# Mutating a nanobody against a VapC family toxin

The target is a type II toxin-antitoxin system VapC family toxin from a Euryarchaeota archaeon: MPADPATRGLGGEPLEICIGEESQGKPRSRTRGRGLIEVLDTRFFIEHFFSSDPPVREATRNRIQELRRRKEGVVPLIVIAEFTDQACRFAGRREAEAKAEAIVESGLQIRPLDPTMAVAAGCLRCTNRHVPLADCIIATVADSLGGRVVSDDSHFKQLRGIRVSWL

The starting binder is a nanobody (VHH): EVQLVESGGGQVETGGSLRLSCQASGSTFDDVLFAWFRQRPGKEREFVATIDGADGSTTYGSSVKGRFTISRDNAKSTVYLQMNSLKPEDTAVYYCYARHSRKKSWGQGTQVTVSS

The site includes helical target residues such as Pro54, Pro55, Val56, Glu58 and Ala59, and loop residues such as Asp53, Asp152 and the terminal Leu167. Numbering is sequential along each chain and follows no antibody scheme. All structures and binding effects here are computed and would need confirming by experiment.

## G53A and S101Q

The binder's Gly53, in CDR2, makes a backbone hydrogen bond with the target's Leu167, while Ser101, in CDR3, only grazes Asp152 and Trp166. Together, the substitutions enhance predicted affinity, and both are carried forward.

Ala53 keeps the bond, and Gln101 packs against Asp152, probably through its longer reach. The binder's Ala54 adds a backbone bond to Leu167 and Arg102 packs against Asp152, although Asp52 loses its Arg63 salt bridge and Leu167 packing. Neither mutation can be credited alone.

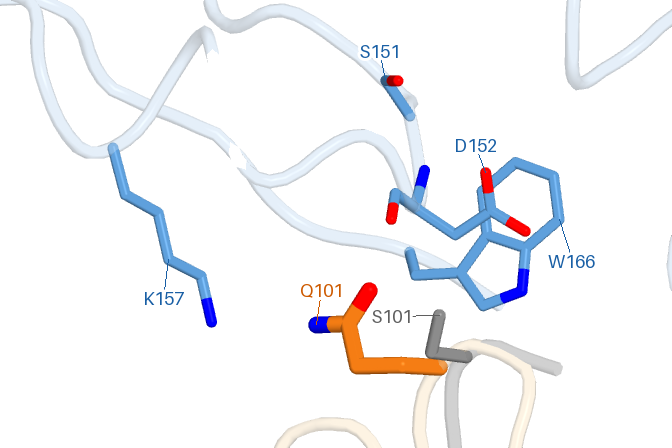
S101Q with target Ser151, Asp152, Lys157 and Trp166; close-ups show the old side chain in gray, the new in orange and target residues in blue. Dashes in these pictures mark polar contacts in a single prediction; a bond that most other predictions lack is treated as absent in the text.

## L33V and D55E

The binder's Leu33, in CDR1, rests on the target's Pro55, Val56 and Ala59; Asp55, in CDR2, brushes Glu66. With these mutations, the binder is predicted to bind far less readily.

No reliable pose emerges. The shorter valine may fall short of the nonpolar patch, but the two effects cannot be separated.

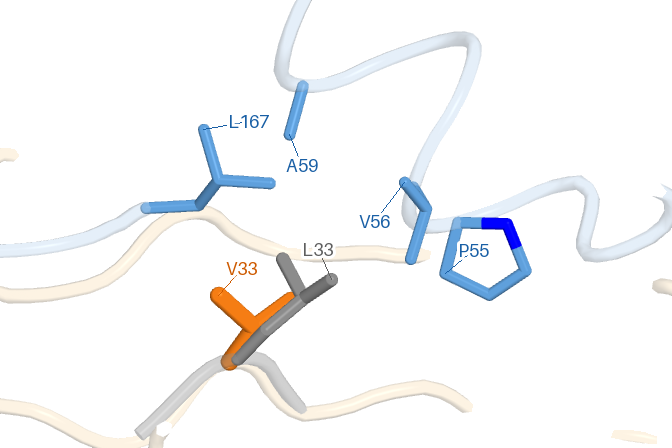
L33V, laid onto the earlier design's pose, with target Pro55, Val56, Ala59 and Leu167.

## A35P

The binder's Ala35, in CDR1, packs against the target's Pro55. The thing to know about A35P is that it greatly weakens the predicted interaction.

The binder cannot be placed with confidence. Proline lacks a backbone NH and restricts the chain's geometry, so it may distort the surface that receives Pro55.

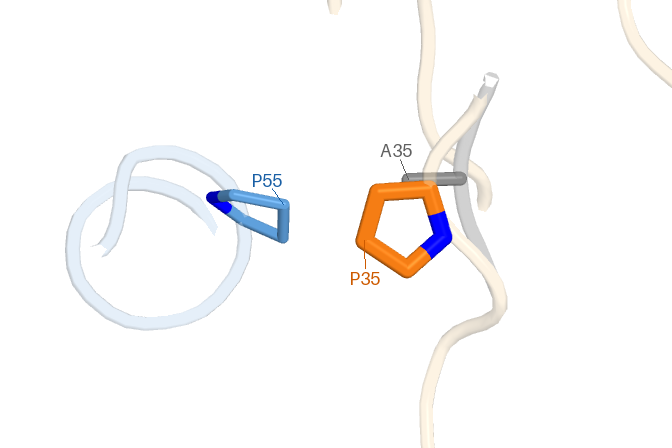
A35P, laid onto the earlier design's pose, with target Pro55.

## R99Y

The binder's Arg99, in CDR3, forms salt bridges with the target's Glu47 and Asp53 and packs on Val56, while lying near the like-charged Arg43. The R99Y substitution sharply reduces predicted affinity.

The model settles on no dependable arrangement. Neutral tyrosine cannot form salt bridges, which likely matter more than any repulsion from Arg43.

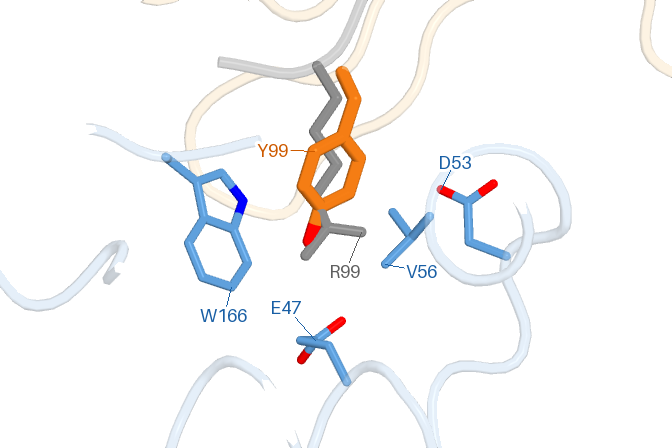
R99Y with target Glu47, Asp53, Val56 and Trp166.

## D30R

The binder's Asp30, in CDR1, has no consistent contact with the target. Carrying D30R, the binder is expected to bind much less readily.

The pose becomes uncertain, and no direct contact explains why. Reversing the charge could disturb the loop or repel basic target residues, but that is speculation.

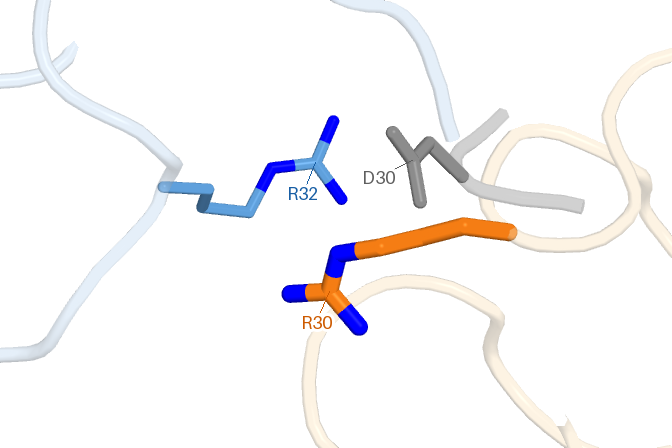
D30R, laid onto the earlier design's pose, with target Arg32.

## A35R

This candidate puts arginine in place of the binder's Ala35, which lies against the target's Pro55. A35R severely weakens the modelled interaction.

No trustworthy complex results, and a long, charged side chain probably has no room here. Taken with the proline result, this suggests that position 35 needs a small residue with an ordinary backbone.

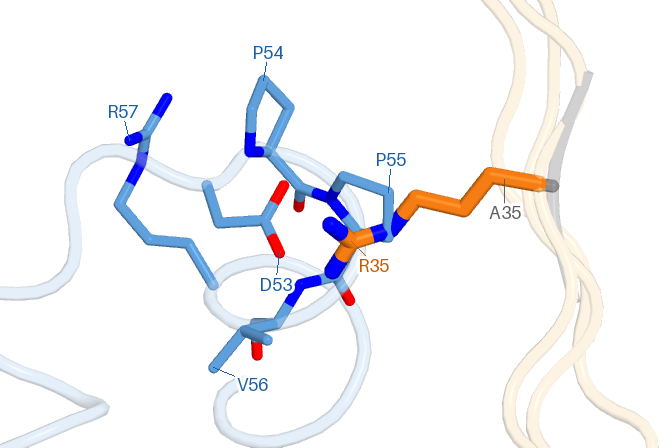
A35R, laid onto the earlier design's pose, with target Asp53, Pro54, Pro55, Val56 and Arg57.

## D52T

In the running best, the binder's Asp52 makes only glancing contact with the target's Ala59 and Leu167. The D52T substitution greatly enhances predicted affinity and joins the running best.

Thr52 packs against both residues. A compact, uncharged side chain with a methyl group plausibly suits these nonpolar neighbours better than a carboxylate does. Elsewhere, the binder's Asp31 gains a salt bridge with Lys157 and Phe37 reaches Pro54, while Leu33 leaves Ala59.

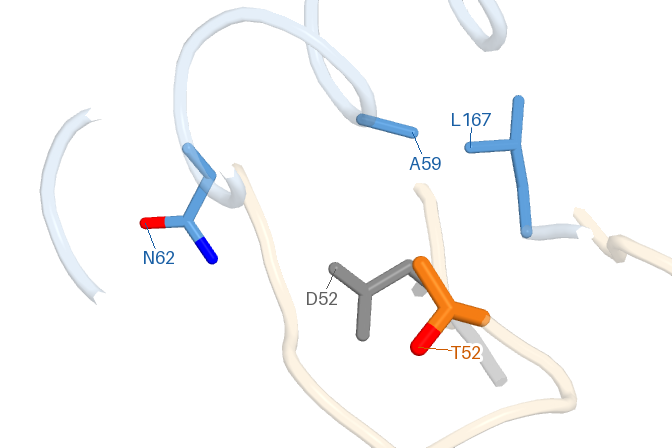
D52T with target Ala59, Asn62 and Leu167.

## D31F and T50A

The binder's Asp31, in CDR1, now pairs with the target's Lys157, and Thr50, in CDR2, packs on Pro55. With both replaced, the binder is predicted to bind far less readily.

Its placement is unresolved. Phenylalanine cannot supply the salt bridge, and alanine offers Pro55 less surface; either loss, or both, could be responsible.

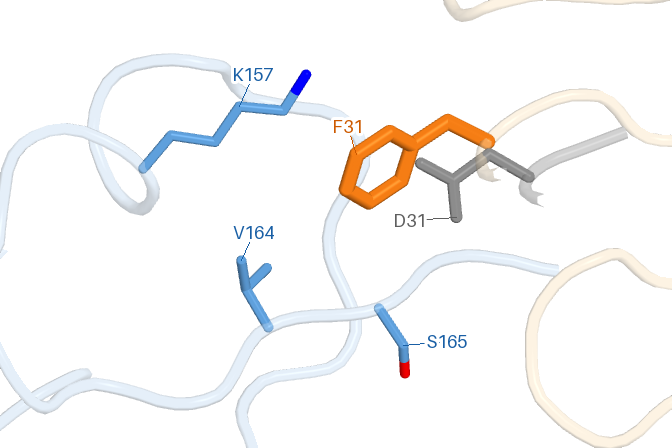
D31F with target Lys157, Val164 and Ser165.

## L33R

At this stage the binder's Leu33 contacts the target's Pro55 and Val56. The point about L33R is that it greatly weakens the computed interaction.

No convincing pose is found. Arginine would bring bulk and charge to a hydrocarbon surface, probably shedding water without adequate compensation.

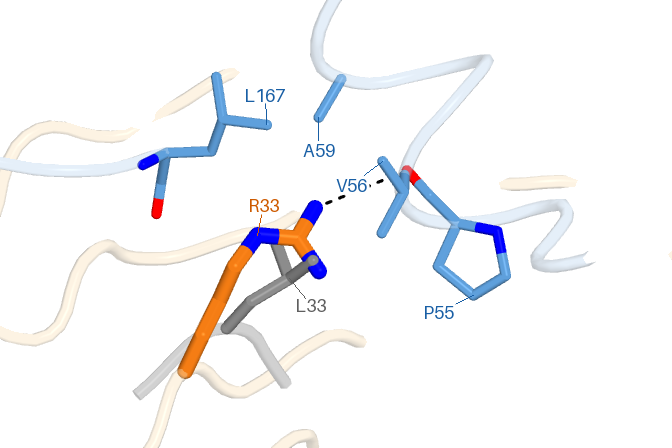
L33R with target Pro55, Val56, Ala59 and Leu167.

## L33D

Here the same Leu33, lying on the target's Pro55 and Val56, becomes aspartate. The L33D substitution strongly reduces predicted affinity.

Again the pose is unreliable. Since both charge signs fare poorly, the position likely needs nonpolar character, and the valine candidate hints that length matters too.

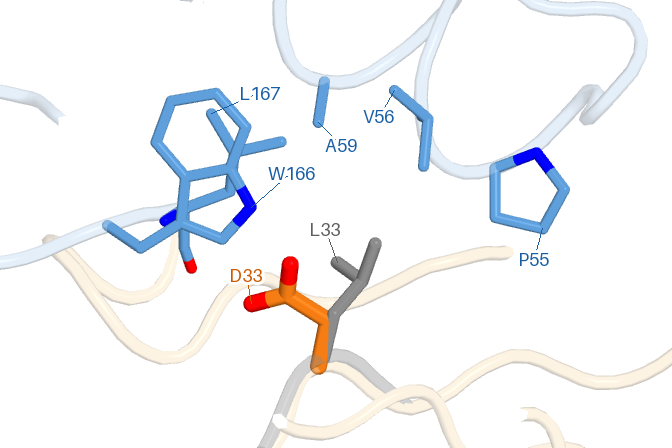
L33D, laid onto the earlier design's pose, with target Pro55, Val56, Ala59, Trp166 and Leu167.

## T52L and T59N

In the binder's CDR2, Thr52 packs against the target's Ala59 and Leu167, and Thr59 against Glu58. With T52L and T59N, the binder is expected to bind much less readily.

There is no dependable complex to inspect. Leucine may be too large for the space threonine fills, though this candidate alone cannot assign the cause.

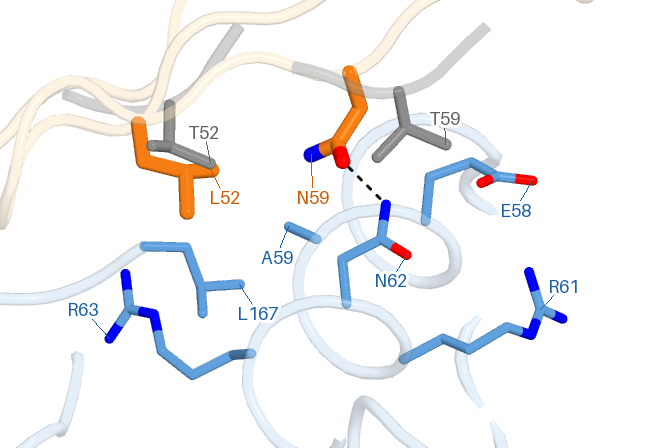
T52L and T59N with target Glu58, Ala59, Arg61, Asn62, Arg63 and Leu167.

## R102W

The binder's Arg102, in CDR3, forms a salt bridge with the target's Asp152 and packs against both it and the like-charged Arg43. What matters about R102W is that it greatly weakens the predicted interaction.

Trp102 scarcely reaches either residue, and the binder's Leu33 loses contact with Val56. An aromatic ring apparently cannot replace a flexible side chain that delivers positive charge to Asp152.

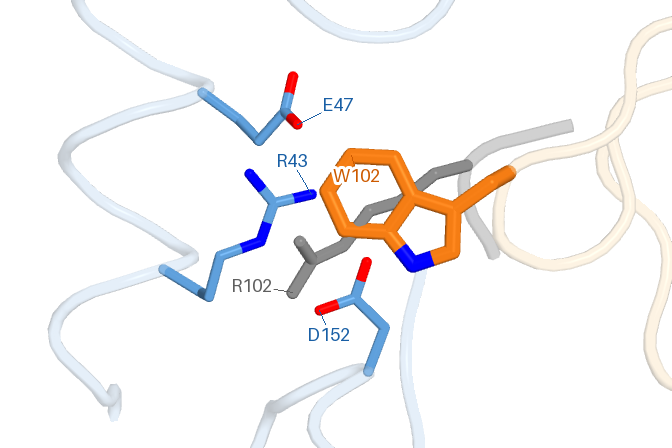
R102W with target Arg43, Glu47 and Asp152.

## S57Q

The binder's Ser57, in CDR2, makes no lasting target contact. The S57Q substitution is about neutral for predicted affinity, so serine stays.

Gln57 does reach the target's Asn62. This polar contact may gain too little to repay the cost of ordering a flexible side chain.

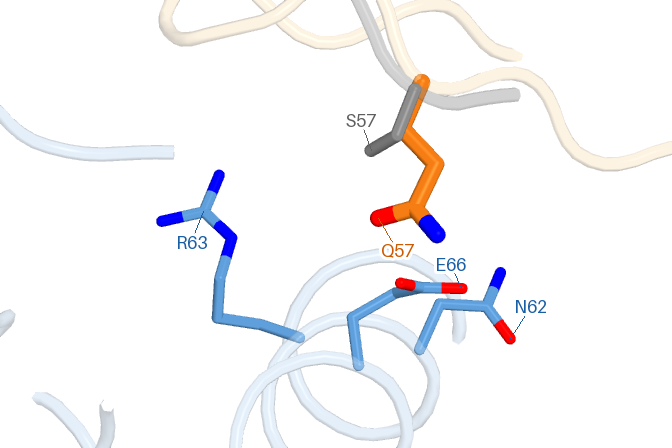
S57Q with target Asn62, Arg63 and Glu66.

## D31E

This mutation lengthens the binder's Asp31, the salt-bridge partner of the target's Lys157, by one methylene group. The binder is now predicted to bind more readily, and this candidate becomes the running best.

Glu31 retains the salt bridge, while the binder's Leu33 loses its Val56 contact. Extra reach may improve the ion pair's geometry, but the contacts alone do not explain the gain.

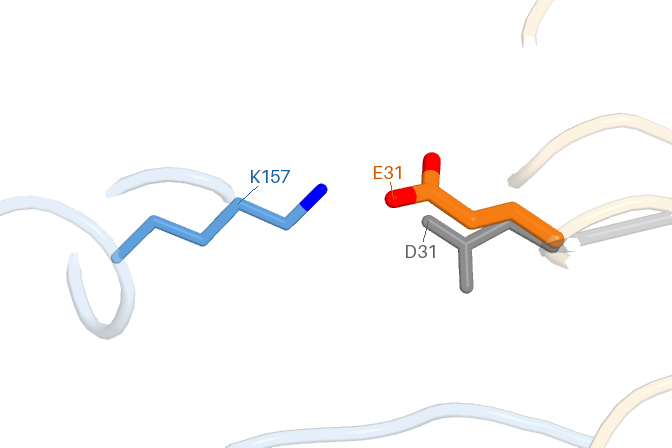
D31E with target Lys157.

## A54V

The binder's Ala54, in CDR2, packs against the target's Leu167 and shares a backbone hydrogen bond with it. A54V leaves the modelled interaction essentially alone and is not kept.

Val54 preserves both contacts and adds packing against the target's Arg63. The backbone bond, available to either residue, probably matters more than the added bulk.

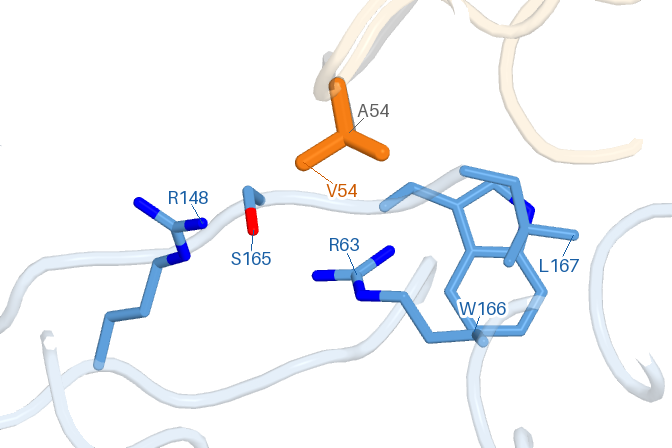
A54V with target Arg63, Arg148, Ser165, Trp166 and Leu167.

## T58A

The binder's Thr58, in CDR2, only skims the target's Asn62. The T58A substitution has little effect on predicted affinity, and the running best stands.

Ala58 makes no regular contact. The binder's Thr59 trades its Glu58 packing and Asn62 hydrogen bond for packing on Asn62, and Leu33 picks up Leu167. These shifts may roughly cancel.

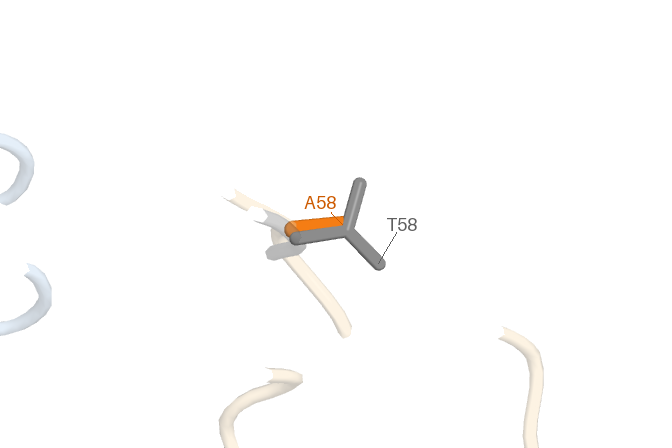
T58A, with no target residue close enough to be drawn.

## T59N

In the running best, the binder's Thr59 packs on the target's Glu58 and hydrogen-bonds to Asn62. With T59N alone, the binder is expected to bind about as before, and threonine is retained.

Asn59 keeps the packing but loses the hydrogen bond, which therefore seems dispensable. This points to T52L as the likelier cause of the earlier double mutant's decline, although that candidate had a slightly different background.

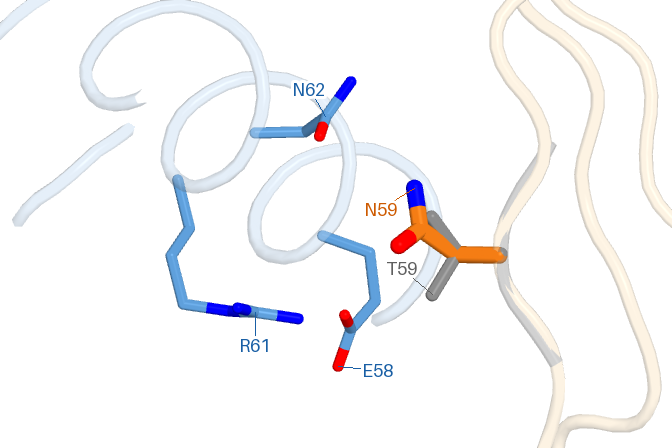
T59N with target Glu58, Arg61 and Asn62.

## Y97L

The binder's Tyr97, in CDR3, hydrogen-bonds to the target's Asp53 and packs against Asp53 and Pro55. The thing to know about Y97L is that it greatly weakens the predicted interaction.

Leu97 hardly touches Pro55 and has no hydroxyl for Asp53. The binder's Lys104 gains packing and a salt bridge with Asp53, but these apparently cannot replace tyrosine's ring and hydrogen bond.

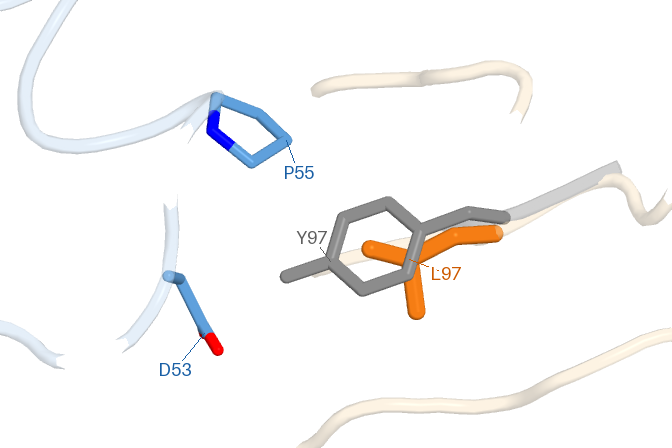
Y97L with target Asp53 and Pro55.

## The final design

The best design overall carries D31E, D52T, G53A and S101Q. It is predicted to bind far better than the start, with a confidently modelled interface.

Its sequence is: EVQLVESGGGQVETGGSLRLSCQASGSTFDEVLFAWFRQRPGKEREFVATITAADGSTTYGSSVKGRFTISRDNAKSTVYLQMNSLKPEDTAVYYCYARHQRKKSWGQGTQVTVSS

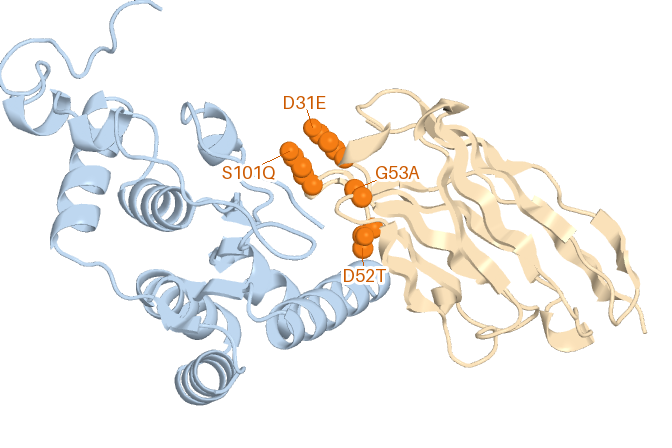
The final complex, with the target pale blue, the binder pale orange and side chains that differ from the start as orange spheres.

## What this target wants from a binder

The predictions favor a close, uncharged fit around the target's Pro55, supplied by the binder's Ala35, Thr50, Tyr97 and framework residues Phe37 and Phe47. Position 35 does best small, and position 97 with tyrosine, whose hydroxyl can reach Asp53. Leucine remains preferred at 33, even though its contacts recede in the final model.

At the target's Leu167, they favor backbone hydrogen bonds from binder positions 53 and 54, beside a compact, uncharged threonine at 52. Around this core they favor complementary charges: Arg99 for the target's Glu47 and Asp53, Arg102 for Asp152, and Glu31 for Lys157. Gln101 also packs on Asp152, though its own contribution is not isolated.

Binder positions 54, 57, 58 and 59 tolerate the modest changes tried, without predicted gain. The predictions argue against charge at 33, proline or arginine at 35, arginine at 30, leucine at 97 and probably at 52, and aromatic replacements for the salt-bridging arginines.